User: What is the target, and where does the binder sit on it?

Expert: The target is a heme oxygenase from Gammaproteobacteria, a type of enzyme that breaks down heme. The site is mostly helical, with aromatic side chains and small glycines bordered by charged residues.

User: Here is the target sequence: MAELRARLRQATAPLHEQVDAAFSDFSLEQPDDYRRFLRAHSRVLSAAEIALERAGFAALLDDWPMRVRRHALWADLAELECPSPAALSIPSLNDFASCWGVAYVLEGSRLGGRVLARRIRQANPTAPVRYLEHGDVARLWPAFLTRLEQDAASCAWEPMLAAAERTFALFAEAAALEHDCEYG

The starting design is a 71-residue minibinder: SRVFILWFLFEIVMNSKNGEPFFKELLRLIEKMMNGELSDEEYERYLDEFREELGDDFEYFKSFLDRFRRR

Co-folded model of the target and the binder:
């Protein structure tokens, strides 16, 4: 049954709107805002992927190597000559329910990347878009949802939701930090 | 340009019964919208398809799609 994915979507919808609002002031066609966007994502995504790996979650997904994006993100920042910012702190993940909550947010964040990359490249044809174009989304997302329903449905709901909520909140915090940064 | 609105649009569609083919349909719709290649008649046909697929989720999906659409 596909009940868990619908439950997560419904429970996290208000946080989706909050994160979207936090990022809405970045005009990705403008190079400085694109740098801020990538920096904001790097503050959360790198720490979250490492936390999932430390928790043993990577061994649960045989396609984890195809899902890891932090190296693509760091390569884009390096090409833009943009210093990597300090990552936000993510508490150690003590159960697989929390891991599924984090992973849900990370994998969902991939869904619009190709559209954003196209928009950015139309404005700036040489812009690096390794992060945003990463992975075959049309295969990775359905495969993730299949594993979520198979393996996460028996996990405790409250830690899973709490971890997803924290991860959304971290993205919103990261966006706010980059709005406050001045670049010379 | 709102970063996470695209996530929400695609997430709603991918959670539906025929998610993978409708993911591709949504991608095509958004690309036409961005390129100015979408007539009102064509848009309404897309909406009819999504309404049928998404059922109770359609009005919520449409509210995000309306926010994404360029003026």
């Amino acid at each position: 049954m596909a009940e868990l994915r619908a439950r997560l979507r419904q429970a996290t919808a208000p946080l989706h709107e909050q994160v979207d609002a936090a990022f809405s002031d970045f005009s990705l066609e403008q190079p400085d805002d694109y740098r801020r966007f990538l920096r904001a994502h790097s503050r959360v995504l790198s720490a979250a992927e490492i936390a999932l790996e430390r928790a043993g979650f990577a061994a649960l997904l045989d396609d984890w190597p195809m899902r890891v994006r932090r190296h693509a993100l760091w390569a884009d920042l390096a090409e833009l000559e943009c210093p990597s910012p300090a990552a936000l702190s993510i508490p150690s993940l003590n159960d697989f329910a929390s891991c599924w909550g984090v992973a849900y947010v990370l994998e969902g964040s991939r869904l619009g990347g190709r559209v954003l990359a196209r928009r950015i490249r139309q404005a700036n044809p040489t812009a690096p878009v390794r992060y945003l174009e990463h992975g075959d989304v049309a295969r990775l997302w359905p495969a993730f949802l299949t594993r979520l329903e198979q393996d996460a449905a028996s996990c405790a709901w409250e830690p899973m939701l709490a971890a997803a909520e924290r991860t959304f909140a971290l993205f919103a915090e990261a966006a706010a930090l980059e709005h406050d940064c001045e670049y010379g | 340009s709102r970063v996470f609105i695209l996530w929400f649009l695609f997430e709603i569609v991918m959670n539906s019964k025929n998610g993978e083919p409708f993911f591709k349909e949504l991608l095509r719709l958004i690309e036409k919208m961005m390129n100015g290649e979408l007539s009102d008649e064509e848009y309404e046909r897309y909406l009819d398809e999504f309404r049928e697929e998404l059922g109770d989720d359609f009005e919520y999906f449409k509210s995000f799609l309306d926010r994404f659409r360029r003026r």

What kind of evidence is there?

Expert: None of these binders has been made or assayed, so all structures and binding outcomes are predictions. Each trial modifies the running best and is compared with it.

User: What does N15Q + E20Y do, in the binder's first and second helices?

Expert: It ranks worse. Binder Asn15 originally rests against target Arg5, while binder Glu20 only grazes target Ala138. The variant cannot be placed reliably, so the cause is unclear.

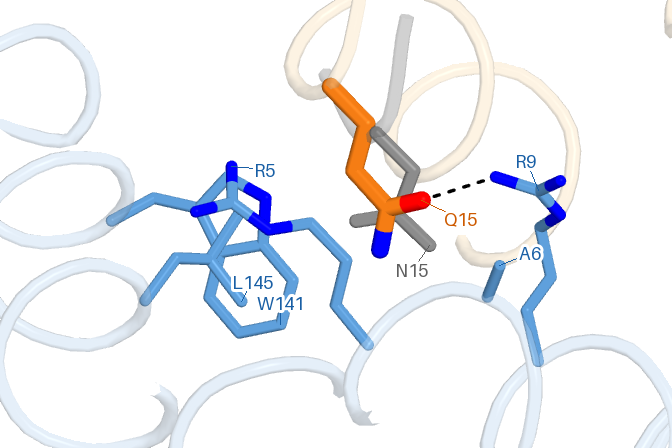
N15Q near target Arg5, Arg9 and Trp141, with the old side chain gray, the new one orange and target residues blue. Dashes in these pictures mark polar contacts in a single prediction; the text counts only contacts that most of the models share.

User: And I5V + L6E in the first helix, with L27I in the second?

Expert: This combination is predicted to be harmful. Binder Ile5 starts against target Asp20, Leu6 against target Gly112, Val115 and Leu116, and Leu27 at the fringe of target Val115. No dependable pose emerges. A charged glutamate on Leu6's nonpolar patch is a plausible cause, though not an isolated one.

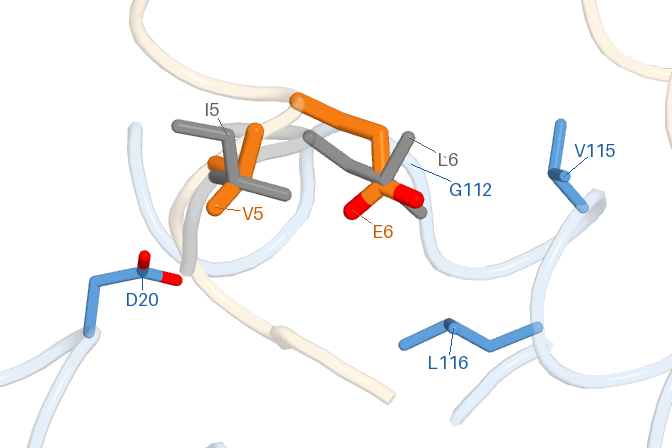
L6E and I5V with target Asp20, Gly112, Val115 and Leu116.

User: What about I5L alone?

Expert: It ranks about the same and is not kept. Isoleucine touches target Asp20, whereas leucine holds no consistent contact, suggesting that this packing matters little here.

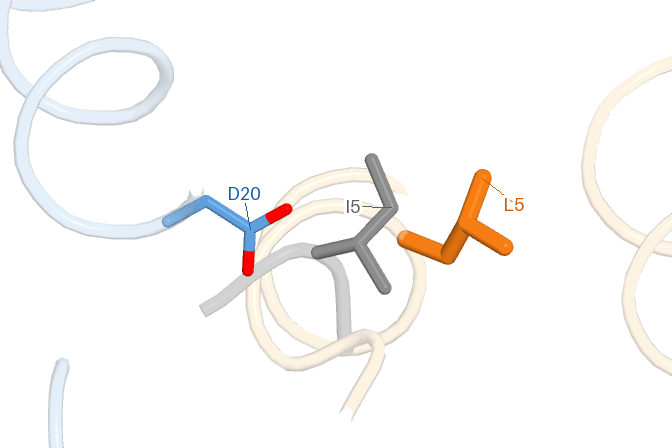
I5L beside target Asp20.

User: How does W7I fare, in the first helix?

Expert: A weaker binder is expected. Binder Trp7 lies among target His16, Val105, Gly108, Ser109, Leu111 and Phe168. The isoleucine variant has no trustworthy pose, probably because a short, branched side chain cannot fill the space of a broad, flat ring.

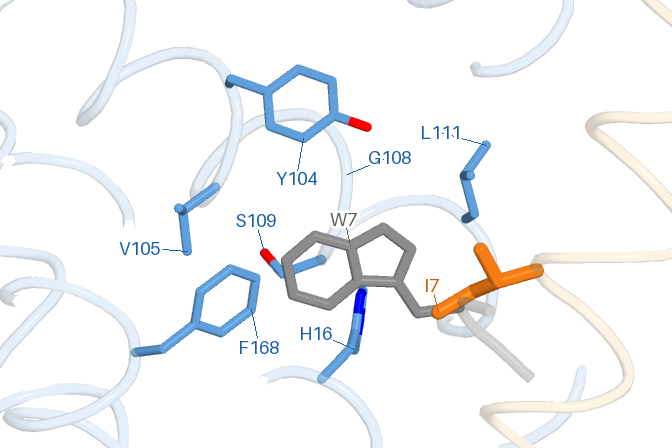
W7I among target His16, Val105, Gly108, Ser109, Leu111 and Phe168.

User: And W7I + M14F, both on that helix?

Expert: The pair is inferior by the score. Besides removing the tryptophan, it replaces binder Met14, which lies on target Trp141 and Pro142. The placement is again uncertain, and since W7I hurts alone, phenylalanine's effect is unknown.

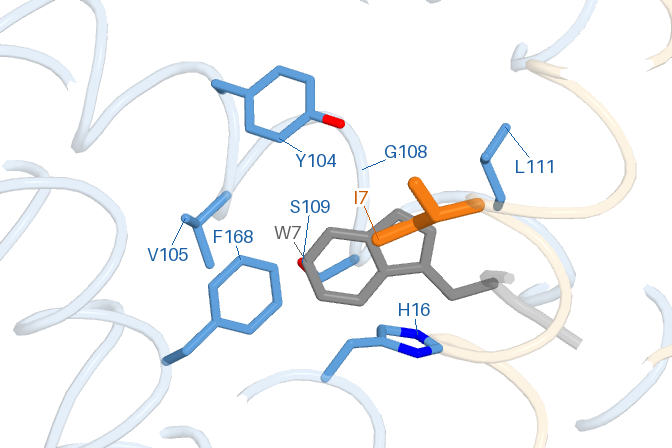
W7I with target His16, Tyr104, Gly108 and Phe168.

User: What happens with F8Y + F68Y, in the first and fourth helices?

Expert: The ranking is essentially unchanged, so the starting design remains the running best. Binder Phe8 touches target Ala13 and His16; tyrosine keeps His16 and hydrogen-bonds to Ala13's backbone. Binder position 68 merely shifts from brushing target Arg119 to brushing Val115. The new bond may only repay the cost of taking a hydroxyl out of water.

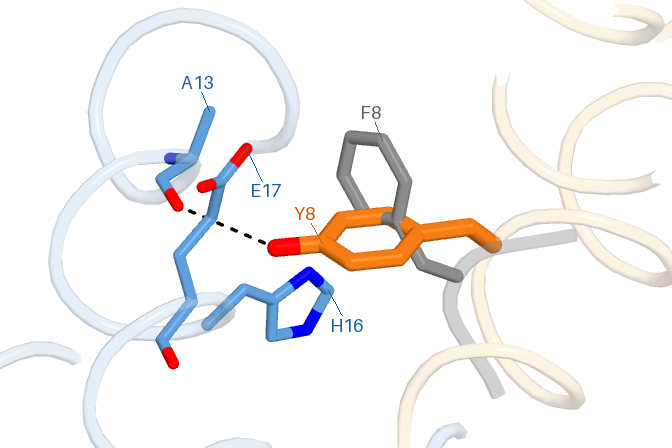
F8Y beside target Ala13, His16 and Glu17.

User: How about V3M + F4W in the first helix, with F23Y in the second?

Expert: This ranks far better and becomes the running best. Binder Met3 keeps valine's contacts with target Phe37 and Leu116 and also reaches His41 and Ser109. Binder Trp4 lies on target His16 and Asp20, where phenylalanine touched Val19, Asp20 and Phe23 and made a backbone hydrogen bond to Asp20. Binder Tyr23 stays on target Val137 and Ala138, now joined by binder Met14, while binder Glu11 loses its hydrogen bond to target Tyr104. Larger side chains may fill the site more fully, but no single substitution can be credited.

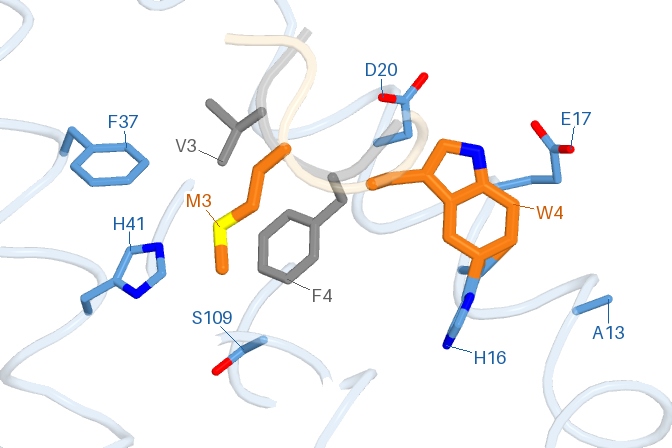
F4W and V3M with target His16, Asp20, Phe37, His41 and Ser109.

User: On that design, what does W7I + E11Q do?

Expert: It ranks lower. Of the tryptophan's target partners, binder Ile7 retains only His16 and Ser109. Binder Gln11, one helical turn along, keeps glutamate's contact with target Trp141 and adds Leu111. A salt bridge also appears between binder Asp57 and target Arg9, but these gains apparently cannot replace the ring.

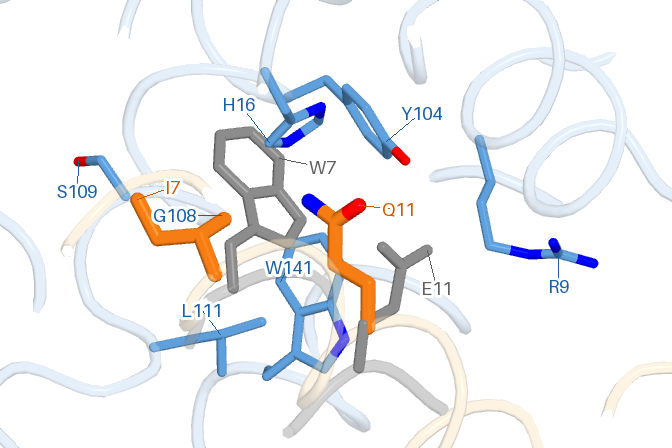
W7I and E11Q with target His16, Ser109, Leu111 and Trp141.

User: And I5L in this background?

Expert: Here it is predicted to be helpful, and it is carried forward. Binder Ile5 hardly reaches target Asp20, whereas Leu5 makes a backbone hydrogen bond to it. Nearby, binder Arg2, Met3 and Trp4 gain target Ser24, Leu132 and Phe23, respectively. Leucine suits helices better than isoleucine and may help seat this end, a benefit that seems to depend on the earlier substitutions.

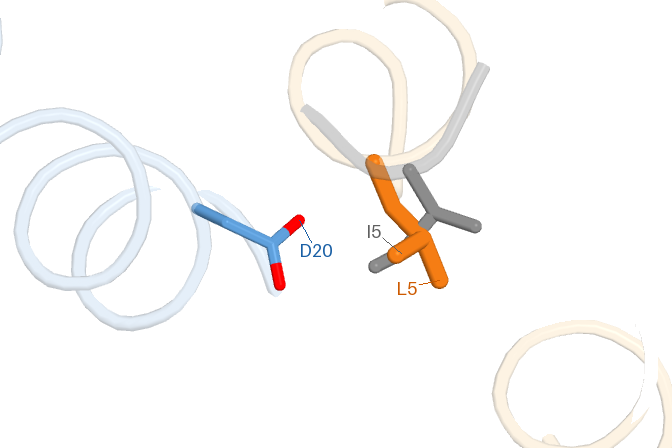
I5L next to target Asp20.

User: What comes of M3S + W4N + W7Y?

Expert: The design is expected to be a much weaker binder, and it has no credible pose. In the running best, binder Met3 lies on target Phe37, His41, Leu116 and Leu132. Binder Trp4 now nestles among target residues including His16, Val19, Phe23, Phe168 and Phe171, and binder Trp7 fills the adjoining space. Smaller, more polar replacements probably strip away too much buried surface.

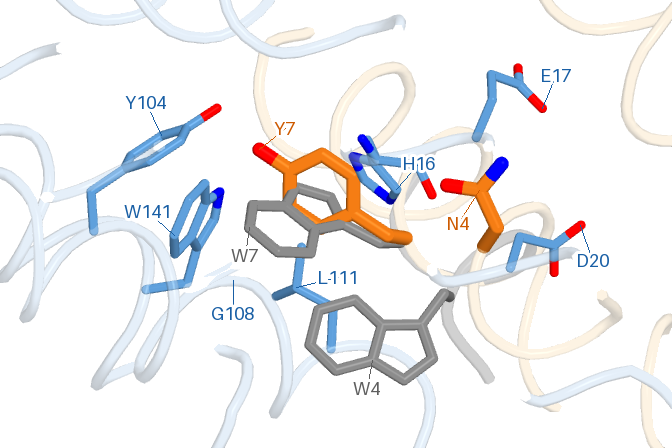
W4N and W7Y laid onto the earlier design's pose, with target His16, Asp20, Tyr104 and Leu111.

User: And E11R + M14I?

Expert: That ranks far worse. Binder Glu11 has a salt bridge with target Arg9 and touches Trp141, while binder Met14 spans target Val137, Ala138, Trp141 and Pro142. The variant's position is unresolved. Arginine could repel target Arg9, and isoleucine may lack methionine's reach; either or both could matter.

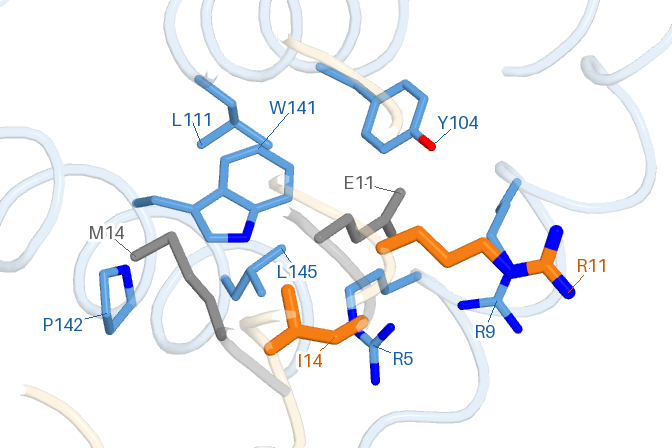
M14I and E11R laid onto the earlier design's pose, with target Arg5, Arg9, Trp141 and Pro142.

User: What does M14Y do by itself?

Expert: It is far inferior by the score. Binder Tyr14 keeps target Val137, Ala138 and Trp141, trades Pro142 for Leu111, and hydrogen-bonds to Ala138's backbone. Meanwhile, binder Tyr23 loses target Ala138, and binder Asn35 loses its hydrogen bond to target Gln122. The rigid ring may displace the second helix, though the contacts do not fully explain so large a drop.

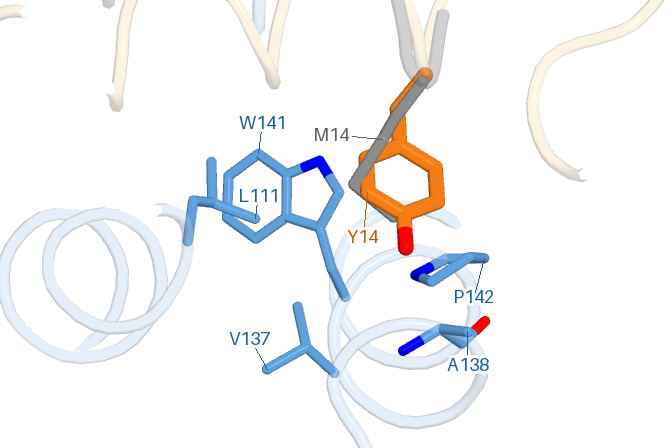
M14Y among target Leu111, Val137, Ala138, Trp141 and Pro142.

User: How does W7F + F10M fare with R67L, in the fourth helix?

Expert: The combination is predicted to be harmful. Binder Phe7 keeps the tryptophan's partners except target Leu111. Binder Met10 holds target Leu111 and Gly112 but loses phenylalanine's contact with Val115. Binder Leu67 merely touches target Glu17, where arginine formed salt bridges with Glu17 and Asp20. Both thinner packing and lost charge pairing could contribute.

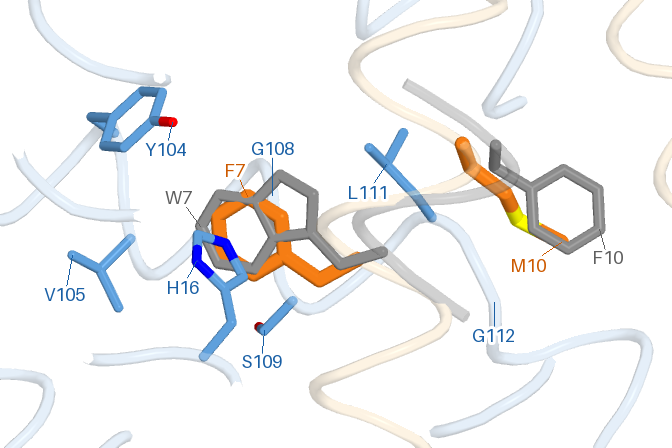
W7F and F10M with target His16, Tyr104, Leu111 and Gly112.

User: What about W4F + W7I + F8Y?

Expert: It ranks much lower. Binder Phe4 gives up target His41, Val105 and Ser109, plus a backbone hydrogen bond to His16. Binder Ile7 reaches only target His16, Gly108 and Ser109. Binder Tyr8 keeps target His16 and exchanges Glu17 for Arg9 and Ala13. Shrinking both tryptophans likely leaves the site underfilled.

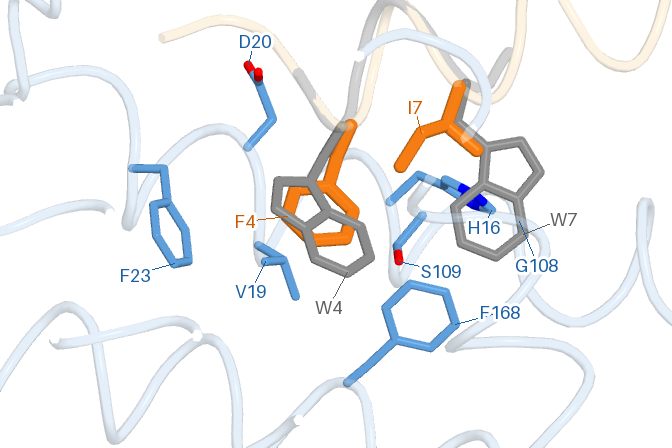
W4F and W7I with target His16, Phe23, Gly108, Ser109 and Phe168.

User: And W7I + M14W?

Expert: A much weaker binder is predicted. Binder Ile7 is left with just target Ser109. Binder Trp14 keeps target Trp141 and Pro142 but loses Val137 and Ala138, and binder Trp4 comes away from target His16. A tryptophan added farther along the helix does not appear to replace the one removed.

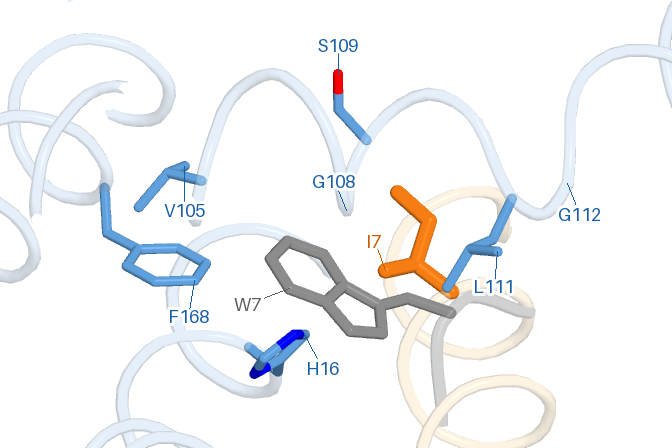
W7I with target His16, Val105, Ser109, Leu111 and Phe168.

User: What is the result of W7L?

Expert: It ranks far worse. Binder Trp7 stretches from target His16 to Tyr104, Leu111 and Phe168, and with leucine no convincing pose is found. Since leucine is both hydrophobic and comfortable in helices, the missing property is probably the ring's size and flatness.

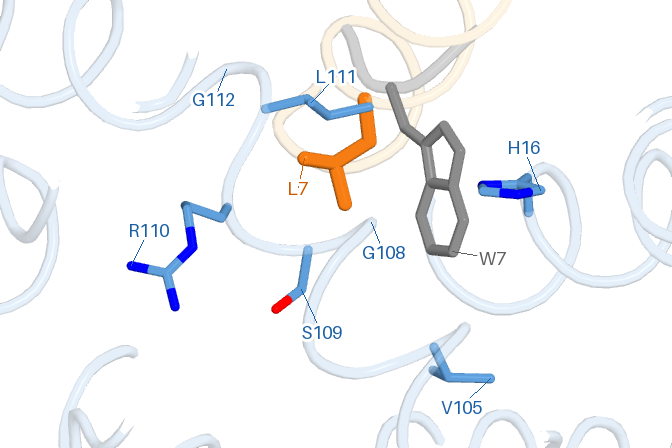
W7L among target His16, Val105, Gly108, Ser109 and Leu111.

User: And M3Y + F8Y?

Expert: This is superior by the score and becomes the running best. Binder Tyr3 keeps methionine's target partners, Phe37, His41, Leu116 and Leu132, adds Ser109 and Gly113, and hydrogen-bonds to Ser109's backbone. Binder Tyr8 trades target Glu17 for Arg9 and adds a hydrogen bond to His16. Both tyrosines combine ring packing with a polar partner, which may explain the gain, but neither is tried alone.

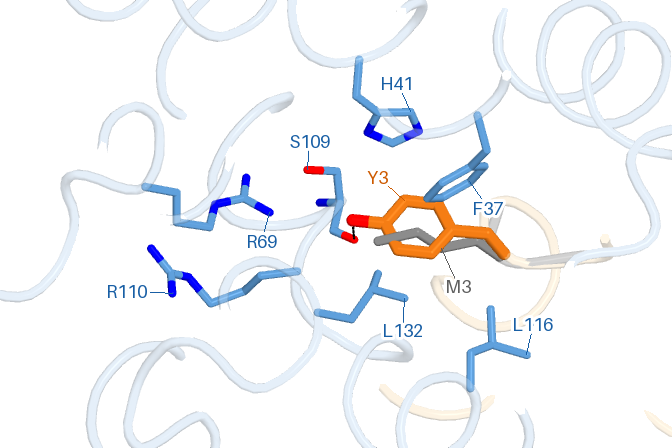
M3Y with target Phe37, His41, Ser109, Leu116 and Leu132.

User: Which design is best overall?

Expert: The one just described, which carries V3Y + F4W + I5L + F8Y + F23Y relative to the start. It ranks far better than the starting design, and its interface is predicted with confidence.

Its sequence is: SRYWLLWYLFEIVMNSKNGEPFYKELLRLIEKMMNGELSDEEYERYLDEFREELGDDFEYFKSFLDRFRRR

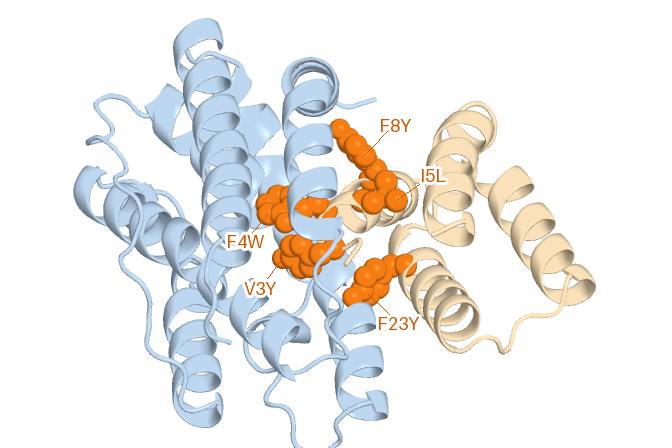
The final complex, with the target pale blue, the binder pale orange and side chains that differ from the start as orange spheres.

User: What does this target want from a binder?

Expert: The predictions favor a first helix that carries the interface with large aromatic side chains. The clearest case is binder Trp7, against target His16, Gly108, Leu111 and Phe168. Binder Trp4 fills the space by target Val19, Phe23 and Phe171, and Tyr3 and Tyr8 pair packing with hydrogen bonds, although these three are supported only by combined substitutions. Leucine is favored at binder position 5 once its neighbors are larger.

Around that core, the best design keeps nonpolar Leu6 and Phe10 over target Gly112, and flexible Met14 by target Trp141 and Pro142. Its second helix covers target Val115, Val137 and Ala138. At the rim, binder Glu11 and Glu31 meet target arginines, while binder Arg2 and Arg67 meet target carboxylates.

The predictions argue most directly against isoleucine or leucine at binder position 7 and tyrosine at 14. More tentatively, they disfavor small polar residues at 3 and 4, a charge at 6, and reversing or removing the charges at 11 and 67. They favor a new hydrogen bond only where the surrounding packing largely survives.